Researcher: Which surface does this antibody Fv cover on its target, a PadR-like family transcriptional regulator from Actinomycetota?

The target sequence is: MTNEDRRPVWLRGVLDFCLLALLADGEAYGYELARRLEEHGLGTVPGGSLYPALLRREKLGHLRAEWRAGEGGPGRKYYAITPTGRAALEREAVAWRGFAAGVEATITGVAAR

The starting design is: VH: EVQLQQSGPELVKPGASVKISCKASGYISTSQTMHWVKQSHGKSLEWVGYTALVSGYTGYNQKFKSKATLTLDNSSRTAYMELRSLTSEDSAVYYCVRFNRGDSRGAGFYWGQGTTLTVSS VL: DIKMTQSPSSMYASLGERVTITCKASQGVDGELSWFQQKPGKSPKTLIYRASNLKDGVPSRFSGSGSGQDYSLTISSLEYEDMGIYYCLQDYEFPLTFGAGTKLELK

Structure prediction before any mutation:
Amino acid sequence: MTNEDRRPVWLRGVLDFCLLALLADGEAYGYELARRLEEHGLGTVPGGSLYPALLRREKLGHLRAEWRAGEGGPGRKYYAITPTGRAALEREAVAWRGFAAGVEATITGVAAR
Amino acid sequence: EVQLQQSGPELVKPGASVKISCKASGYISTSQTMHWVKQSHGKSLEWVGYTALVSGYTGYNQKFKSKATLTLDNSSRTAYMELRSLTSEDSAVYYCVRFNRGDSRGAGFYWGQGTTLTVSS
Amino acid sequence: DIKMTQSPSSMYASLGERVTITCKASQGVDGELSWFQQKPGKSPKTLIYRASNLKDGVPSRFSGSGSGQDYSLTISSLEYEDMGIYYCLQDYEFPLTFGAGTKLELK
């Protein structure tokens, strides 16, 4: 319970990649995606970070959005990954695993546990 | 299609620990979490915490953080809740509850059958 | 923590009657609310998820509605098997929190 949580800083560079990965498992709305990120331990993602990240991937053609009315509940904007997005996700996942391994290697001597 | 099988009833003495299991069958994905809920005296429901079913990441209700340890064995598809330093206040029915976000088949909460814990001196 | 207030705490109703149970959150939960039914000695069963979605296998006489802080569960025509305790739950933010329950009894 401190102001020392570094997760927002680290997540800044990879948020849109994580959102694309979540959408590969099925379509979702923005708040649902934010909750799924938190459930994976990535911390609370504010709307001011979430929606610009989704927009960037939409502009690249990696995902599409559709508004759906609610039946007795609120309407929601749903996002779905496109074939172009799946191809990008596959390439980026390979690159990310290499990068993450590099980060882990770099910090091994600092907190070898 | 989602089925949860919890371990059987437990009768234990104060001060002991107990480990309750919850085996999940059916499809498991990154969108699914396993939650634990305490029901005291047949009425009050309290959320203990959760485990993400693929990653094993675990989050706790702060009220239970010193009492419960949540773990996952992916190879057996079994989630565990260990309760330690038991007192009579820990006597309750404990549920595992599988949660799937979204609109896909299997969305929502799916409840296990419950495990009755009795802590008796 | 988001407090969930259910009303009424208990009620009597006749077969065929329209029944409405309410749940008020201490802050908006944007439709991230579920309804459960629990019969004596049994585990809860999910009726409604995300405010208004009827779970597969739940009779169509059950419906949910609401937004923001105010949600309701409606049984259009009460049947004998609908007796039990009804709970709401918000999954808008951690910790997840439940209402205290509404006991529904036959008149």

Modeller: It covers a helical face bearing target Tyr31, Glu32, Arg35, Arg36, Glu39 and His40, with Asp25 nearby. The light chain also reaches Tyr29, the loop around Gly72 and the strand carrying Arg76. Numbering runs sequentially along each chain, without an antibody scheme. All structures and outcomes here are expectations from a structure prediction model, and real binding may differ.

Researcher: The first step puts leucine in place of light-chain Asp30 and aspartate in place of light-chain Glu32. What happens?

Modeller: Binding is predicted to diminish sharply, and no reliable pose emerges. Both original CDR-L1 residues form salt bridges with target Arg76, and Glu32 also hydrogen-bonds to target Tyr29. Removing one charge and shortening the other side chain plausibly undoes this anchor.

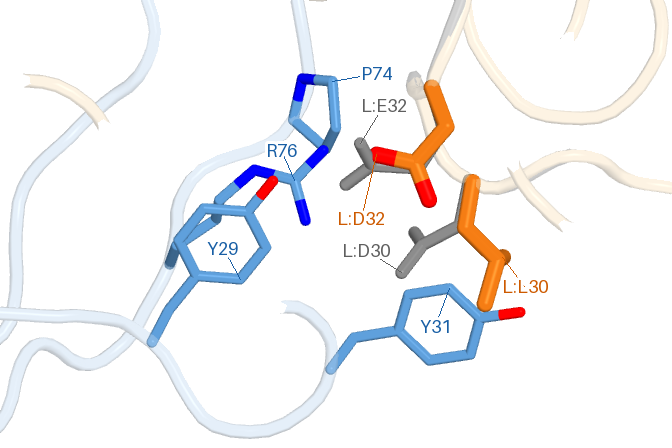
Leucine in place of light-chain Asp30 and aspartate in place of light-chain Glu32, overlaid on the earlier pose near target Tyr29 and Arg76, with old side chains gray, new ones orange and target residues blue. In every panel, a dashed line is a polar contact in that particular model; some don't hold up in repeat predictions, and the text doesn't count them.

Researcher: What about asparagine in place of heavy-chain Gly102, with tryptophan in place of light-chain Phe94?

Modeller: The modelled interface improves, making this the running best. Asn102 in CDR-H3 hydrogen-bonds to the backbone of target Asp25, while glycine only grazed the target. In CDR-L3, the larger ring trades contact with target Glu38 for Arg35 and Glu39. Heavy-chain Tyr27, Ser29 and Ser31 also gain hydrogen bonds to Asp25. Either change could be responsible.

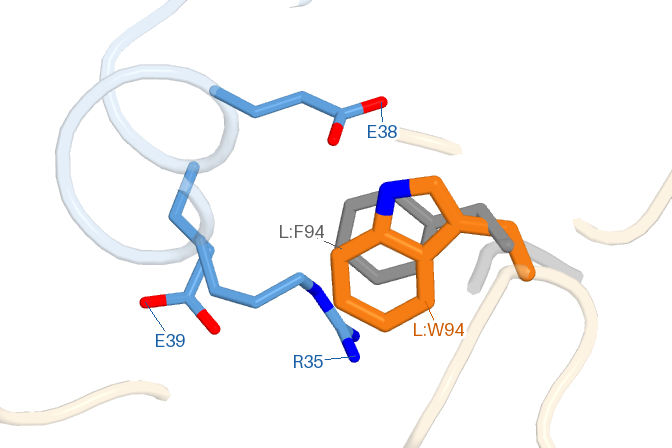
Tryptophan in place of light-chain Phe94, with target Arg35, Glu38 and Glu39.

Researcher: And aspartate in place of heavy-chain Asn102, with serine in place of light-chain Asp30?

Modeller: That is predicted to be very harmful, leaving the pose uncertain. Aspartate lacks the amide hydrogens that asparagine can donate, and it may be repelled by target Asp25. Light-chain Asp30 bonds to target Arg76 through a backbone contact, but losing its charge could still matter.

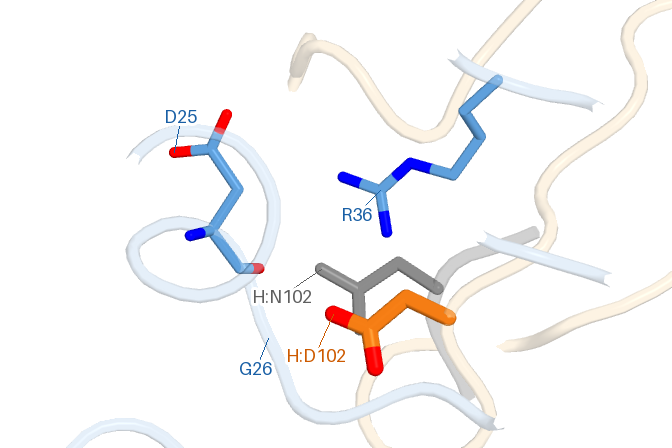
Aspartate in place of heavy-chain Asn102, with target Asp25, Gly26 and Arg36.

Researcher: Suppose we put tryptophan in place of heavy-chain Arg101, leucine in place of heavy-chain Asn102 and glutamate in place of light-chain Ser52.

Modeller: These changes are predicted to destabilize the complex. The binder adopts another pose, with Trp101 against target Trp67 and Leu102 against target Tyr51, Leu54 and Leu55. The salt bridge to target Glu39 and the bonds to the Asp25 and Glu71 backbones are gone, and Glu52 finds no lasting partner. The greasier CDR-H3 may prefer a hydrophobic patch.

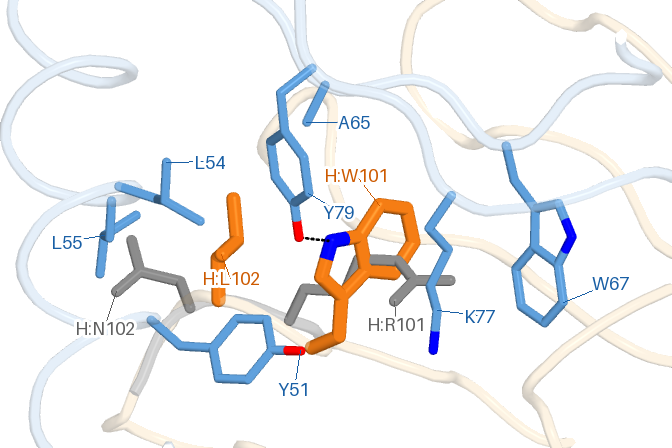
Tryptophan and leucine in place of heavy-chain Arg101 and Asn102, with the old binder overlaid on the new pose near target Tyr51, Leu54, Leu55 and Trp67.

Researcher: How does phenylalanine in place of light-chain Ala51 fare?

Modeller: The modelled interface deteriorates. Alanine has no consistent target contact, whereas the ring lies against target Glu71, Gly72 and Gly73. However, light-chain Ser52 loses its hold on that loop, and light-chain Gly66 loses its backbone bond to Gly72. The added bulk seems to wedge apart a close fit.

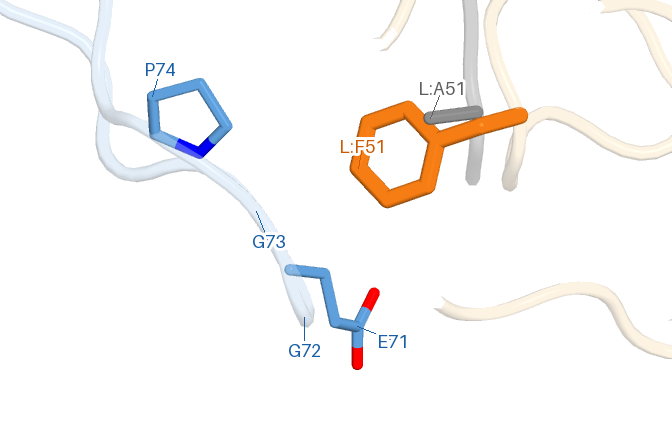
Phenylalanine in place of light-chain Ala51, with target Glu71 through Pro74.

Researcher: What does leucine in place of heavy-chain Ser55 do?

Modeller: It is predicted to diminish binding greatly, with no dependable pose. This CDR-H2 serine hydrogen-bonds to target His40. Leucine's side chain cannot do that and may also crowd the site.

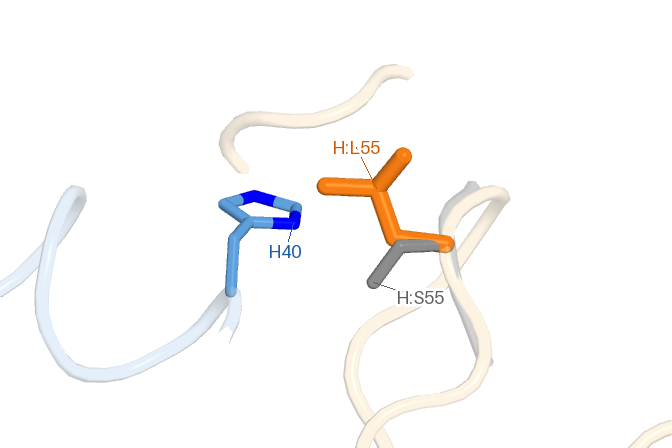
Leucine in place of heavy-chain Ser55, overlaid on the earlier pose beside target His40.

Researcher: And glycine in place of heavy-chain Ser31?

Modeller: The complex is predicted to be strongly destabilized, and the binder's placement becomes uncertain. Ser31 hydrogen-bonds to target Asp25. Glycine removes a hydroxyl well suited to that carboxylate and may also loosen CDR-H1.

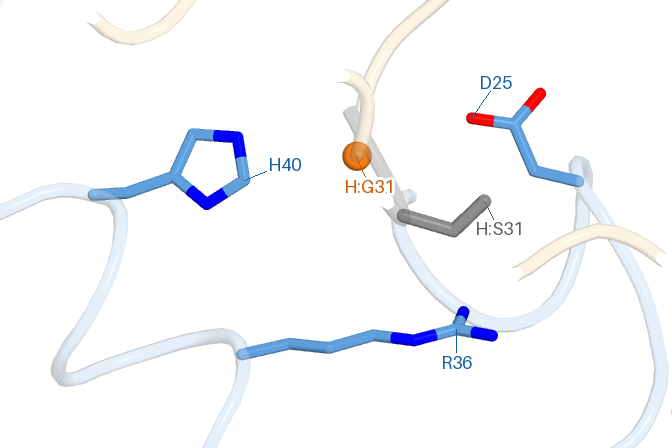
Glycine in place of heavy-chain Ser31, with target Asp25, Arg36 and His40.

Researcher: What follows from lysine in place of light-chain Gly31 and phenylalanine in place of light-chain Leu96?

Modeller: The pair is predicted to be highly harmful and yields no trustworthy pose. Gly31 just brushes target Pro74 and Arg76, as Leu96 does target Arg35. Lysine could be repelled by Arg76, or either larger residue could lack room.

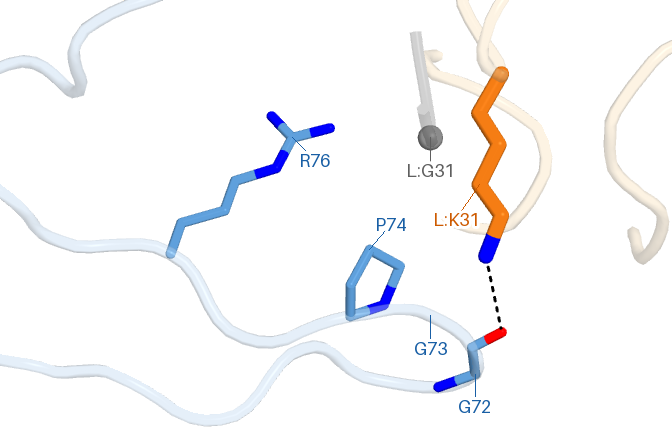
Lysine in place of light-chain Gly31, with target Gly72, Gly73, Pro74 and Arg76.

Researcher: How about arginine in place of heavy-chain Phe99?

Modeller: This is predicted to boost binding and becomes the running best. Phenylalanine has no steady contact with the target, and arginine only skims target Glu39. A positive charge near that acid may help, but the contacts alone don't explain the gain.

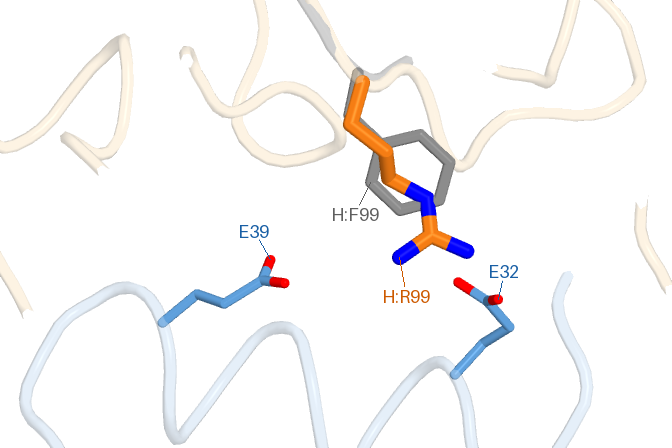
Arginine in place of heavy-chain Phe99, with target Glu32 and Glu39.

Researcher: Next comes tyrosine in place of heavy-chain Arg101, with serine in place of light-chain Asp91.

Modeller: Together they are predicted to be helpful, so both are carried forward. Arg101 forms a salt bridge with target Glu39 but sits near the like charge of target Arg35. Tyrosine still rests against target Glu32 and Arg36 and hydrogen-bonds to Glu39, plausibly avoiding the repulsion. Ser91 gains a backbone hydrogen bond with Arg35, which aspartate hardly reached. This step cannot separate their contributions.

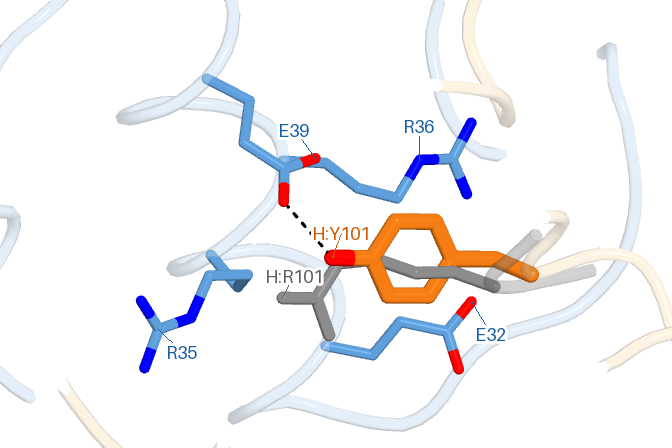
Tyrosine in place of heavy-chain Arg101, with target Glu32, Arg35, Arg36 and Glu39.

Researcher: What of tryptophan in place of heavy-chain Tyr57, glutamate in place of light-chain Asn53 and phenylalanine in place of light-chain Tyr92?

Modeller: The trio is predicted to stabilize the complex, giving a new running best. The broader Trp57 ring covers target Glu39 as well as His40 and Gly41, and heavy-chain Thr30 gains a hydrogen bond to target Arg36. Phe92 keeps tyrosine's contacts with target Tyr31 and Arg35, while position 53 has no stable contact before or after. The wider packing is a plausible cause, though it is not isolated.

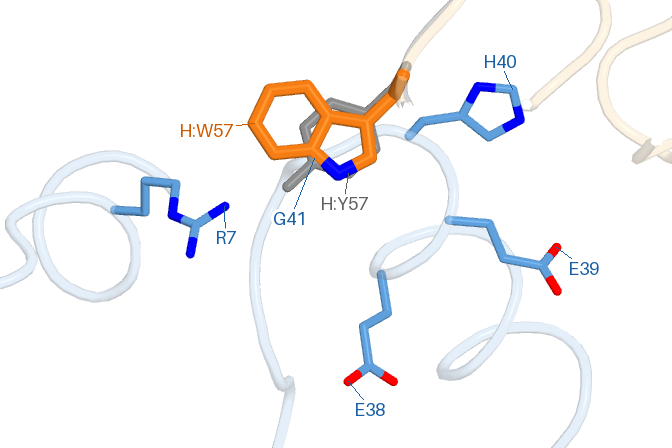
Tryptophan in place of heavy-chain Tyr57, with target Glu38, Glu39, His40 and Gly41.

Researcher: And phenylalanine in place of heavy-chain Tyr50, with leucine in place of light-chain Phe92?

Modeller: They are predicted to be harmless but bring no clear gain, so the running best stays. Phe50 meets target Glu39 as tyrosine does, suggesting the hydroxyl is dispensable here. Leu92 loses the backbone bond with target Tyr31 but still leans on it and keeps the bond with Arg35. New packing on target His40 and Glu38 elsewhere may compensate.

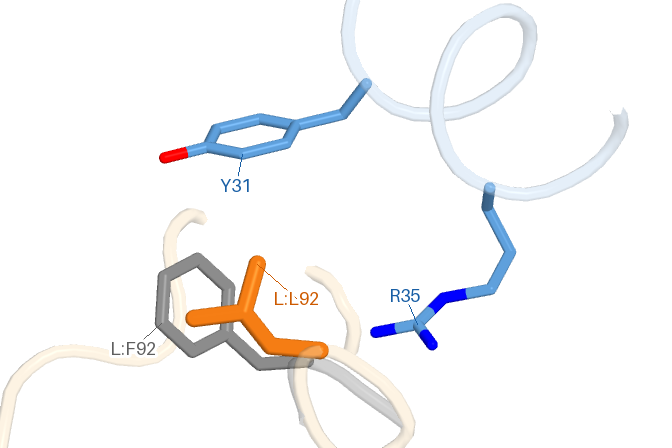
Leucine in place of light-chain Phe92, with target Tyr31 and Arg35.

Researcher: What happens with tyrosine in place of heavy-chain Trp57 and arginine in place of heavy-chain Tyr101?

Modeller: Restoring these starting residues is predicted to diminish binding. Tyr57 no longer reaches target Glu39, and Arg101 replaces tyrosine's hydrogen bond with salt bridges to target Glu32 and Glu39. New hydrogen bonds appear elsewhere too, so aromatic coverage may matter more here than extra polar contacts.

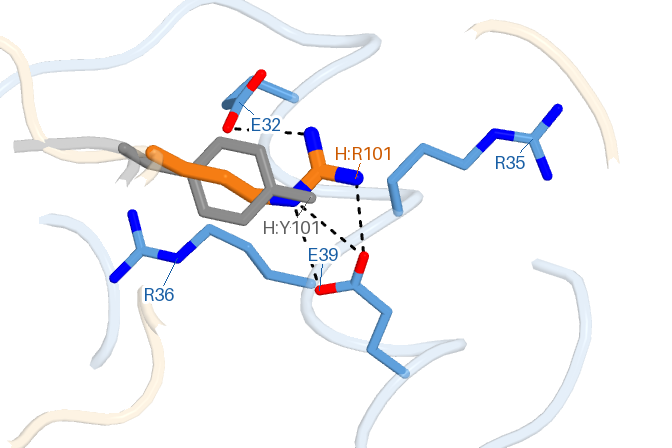
Arginine in place of heavy-chain Tyr101, with target Glu32, Arg35, Arg36 and Glu39.

Researcher: How about tyrosine in place of light-chain Arg50 and isoleucine in place of light-chain Phe92?

Modeller: The modelled interface deteriorates severely. Tyr50 still lies against target Tyr29 but cannot keep arginine's salt bridge to target Glu32. Ile92 retains phenylalanine's contacts, which points tentatively to the lost charge. The heavy chain also loses hydrogen bonds to target Asp25, Arg36 and His40.

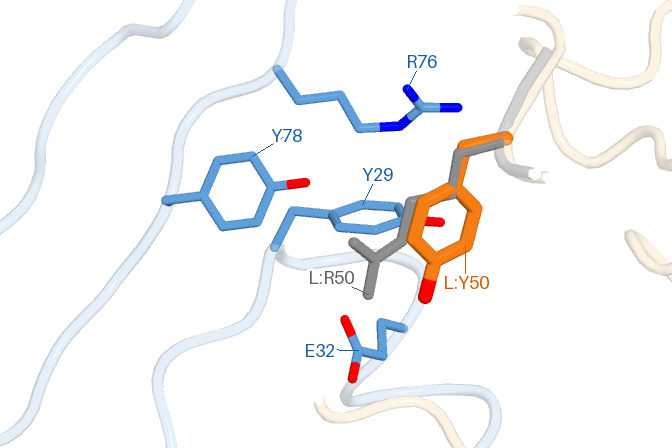
Tyrosine in place of light-chain Arg50, with target Tyr29, Glu32, Arg76 and Tyr78.

Researcher: What does tryptophan in place of heavy-chain Asn102 bring?

Modeller: It is predicted to destabilize the complex greatly. The ring sits against target Asp25 and Gly26, giving up asparagine's bond to the Asp25 backbone. Heavy-chain Tyr27 and Ser31 also let go of Asp25, while heavy-chain Thr30 switches to it from target Arg36. Bulk here appears to disturb the polar network.

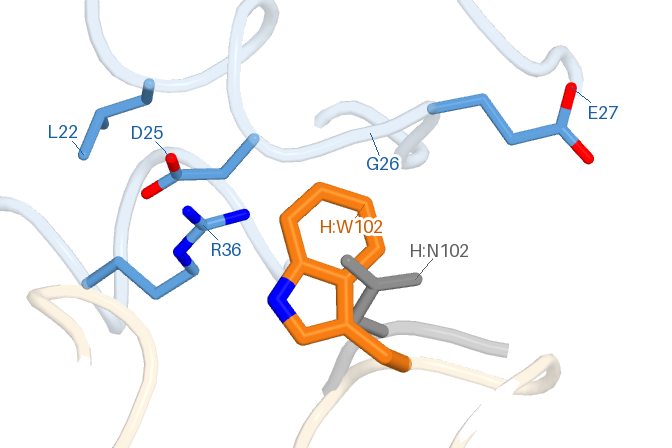
Tryptophan in place of heavy-chain Asn102, with target Asp25, Gly26, Glu27 and Arg36.

Researcher: And lysine in place of heavy-chain Ser29, with aspartate in place of light-chain Glu32?

Modeller: A large loss of binding is predicted. Despite its opposite charge, lysine fails to keep serine's contact with target Asp25, and heavy-chain Tyr27 loses its bond there too. Asp32 still hydrogen-bonds to target Tyr29 but seems too short to pack against target Tyr31 or bridge to Arg76. A new salt bridge from heavy-chain Arg99 to target Glu39 does not make up the difference.

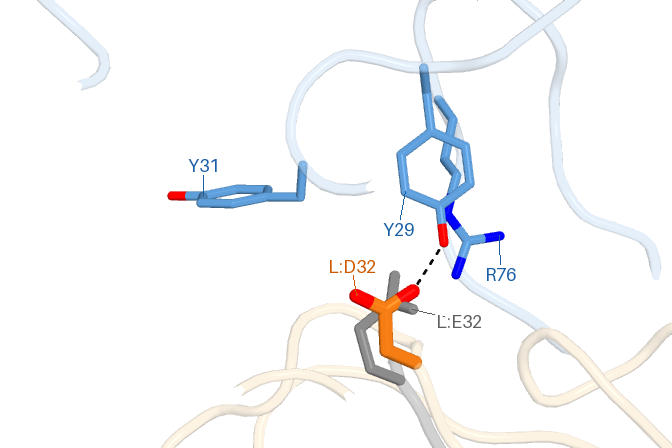
Aspartate in place of light-chain Glu32, with target Tyr29, Tyr31 and Arg76.

Researcher: Which design comes out best overall?

Modeller: The one carrying heavy-chain Trp57, Arg99, Tyr101 and Asn102 with light-chain Glu53, Ser91, Phe92 and Trp94. It is predicted to bind far better than the start, with a confidently modelled interface.

Its sequence is: VH: EVQLQQSGPELVKPGASVKISCKASGYISTSQTMHWVKQSHGKSLEWVGYTALVSGWTGYNQKFKSKATLTLDNSSRTAYMELRSLTSEDSAVYYCVRRNYNDSRGAGFYWGQGTTLTVSS VL: DIKMTQSPSSMYASLGERVTITCKASQGVDGELSWFQQKPGKSPKTLIYRASELKDGVPSRFSGSGSGQDYSLTISSLEYEDMGIYYCLQSFEWPLTFGAGTKLELK

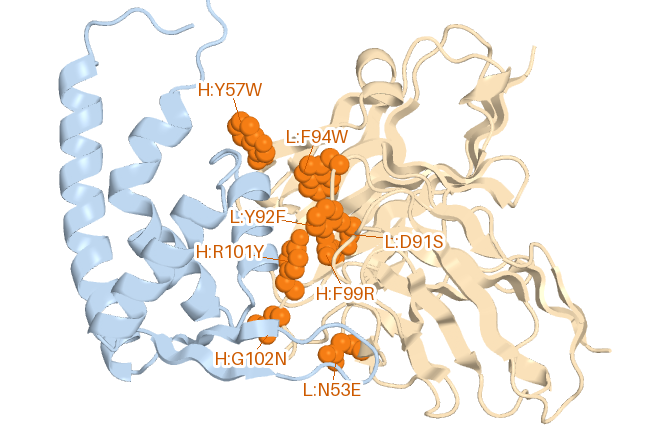
The whole final complex, with the target pale blue, the binder pale orange and side chains that differ from the start as orange spheres.

Researcher: So what does this target want from a binder?

Modeller: The predictions favor hydrogen-bond donors around target Asp25 and His40: heavy-chain Tyr27 and the compact Ser29, Thr30, Ser31, Ser55 and Asn102. Over the helix bearing target Arg36 and Glu39, they favor aromatic rings at heavy-chain 57 and 101 and light-chain 94, with heavy-chain Arg99 nearby. They also favor light-chain Glu32 reaching target Arg76, light-chain Arg50 pairing with target Glu32, and a hydrophobic side chain at light-chain 92 against target Tyr31, although these and the aromatic preferences rest on combined changes.

They disfavor bulk at light-chain 51 beside the target's glycine-rich loop, large hydrophobic residues at heavy-chain 55 or 102, and removing the heavy-chain Ser31 hydroxyl. Less certainly, they warn against losing the acid at light-chain 30, shortening light-chain Glu32 or placing lysine at light-chain 31.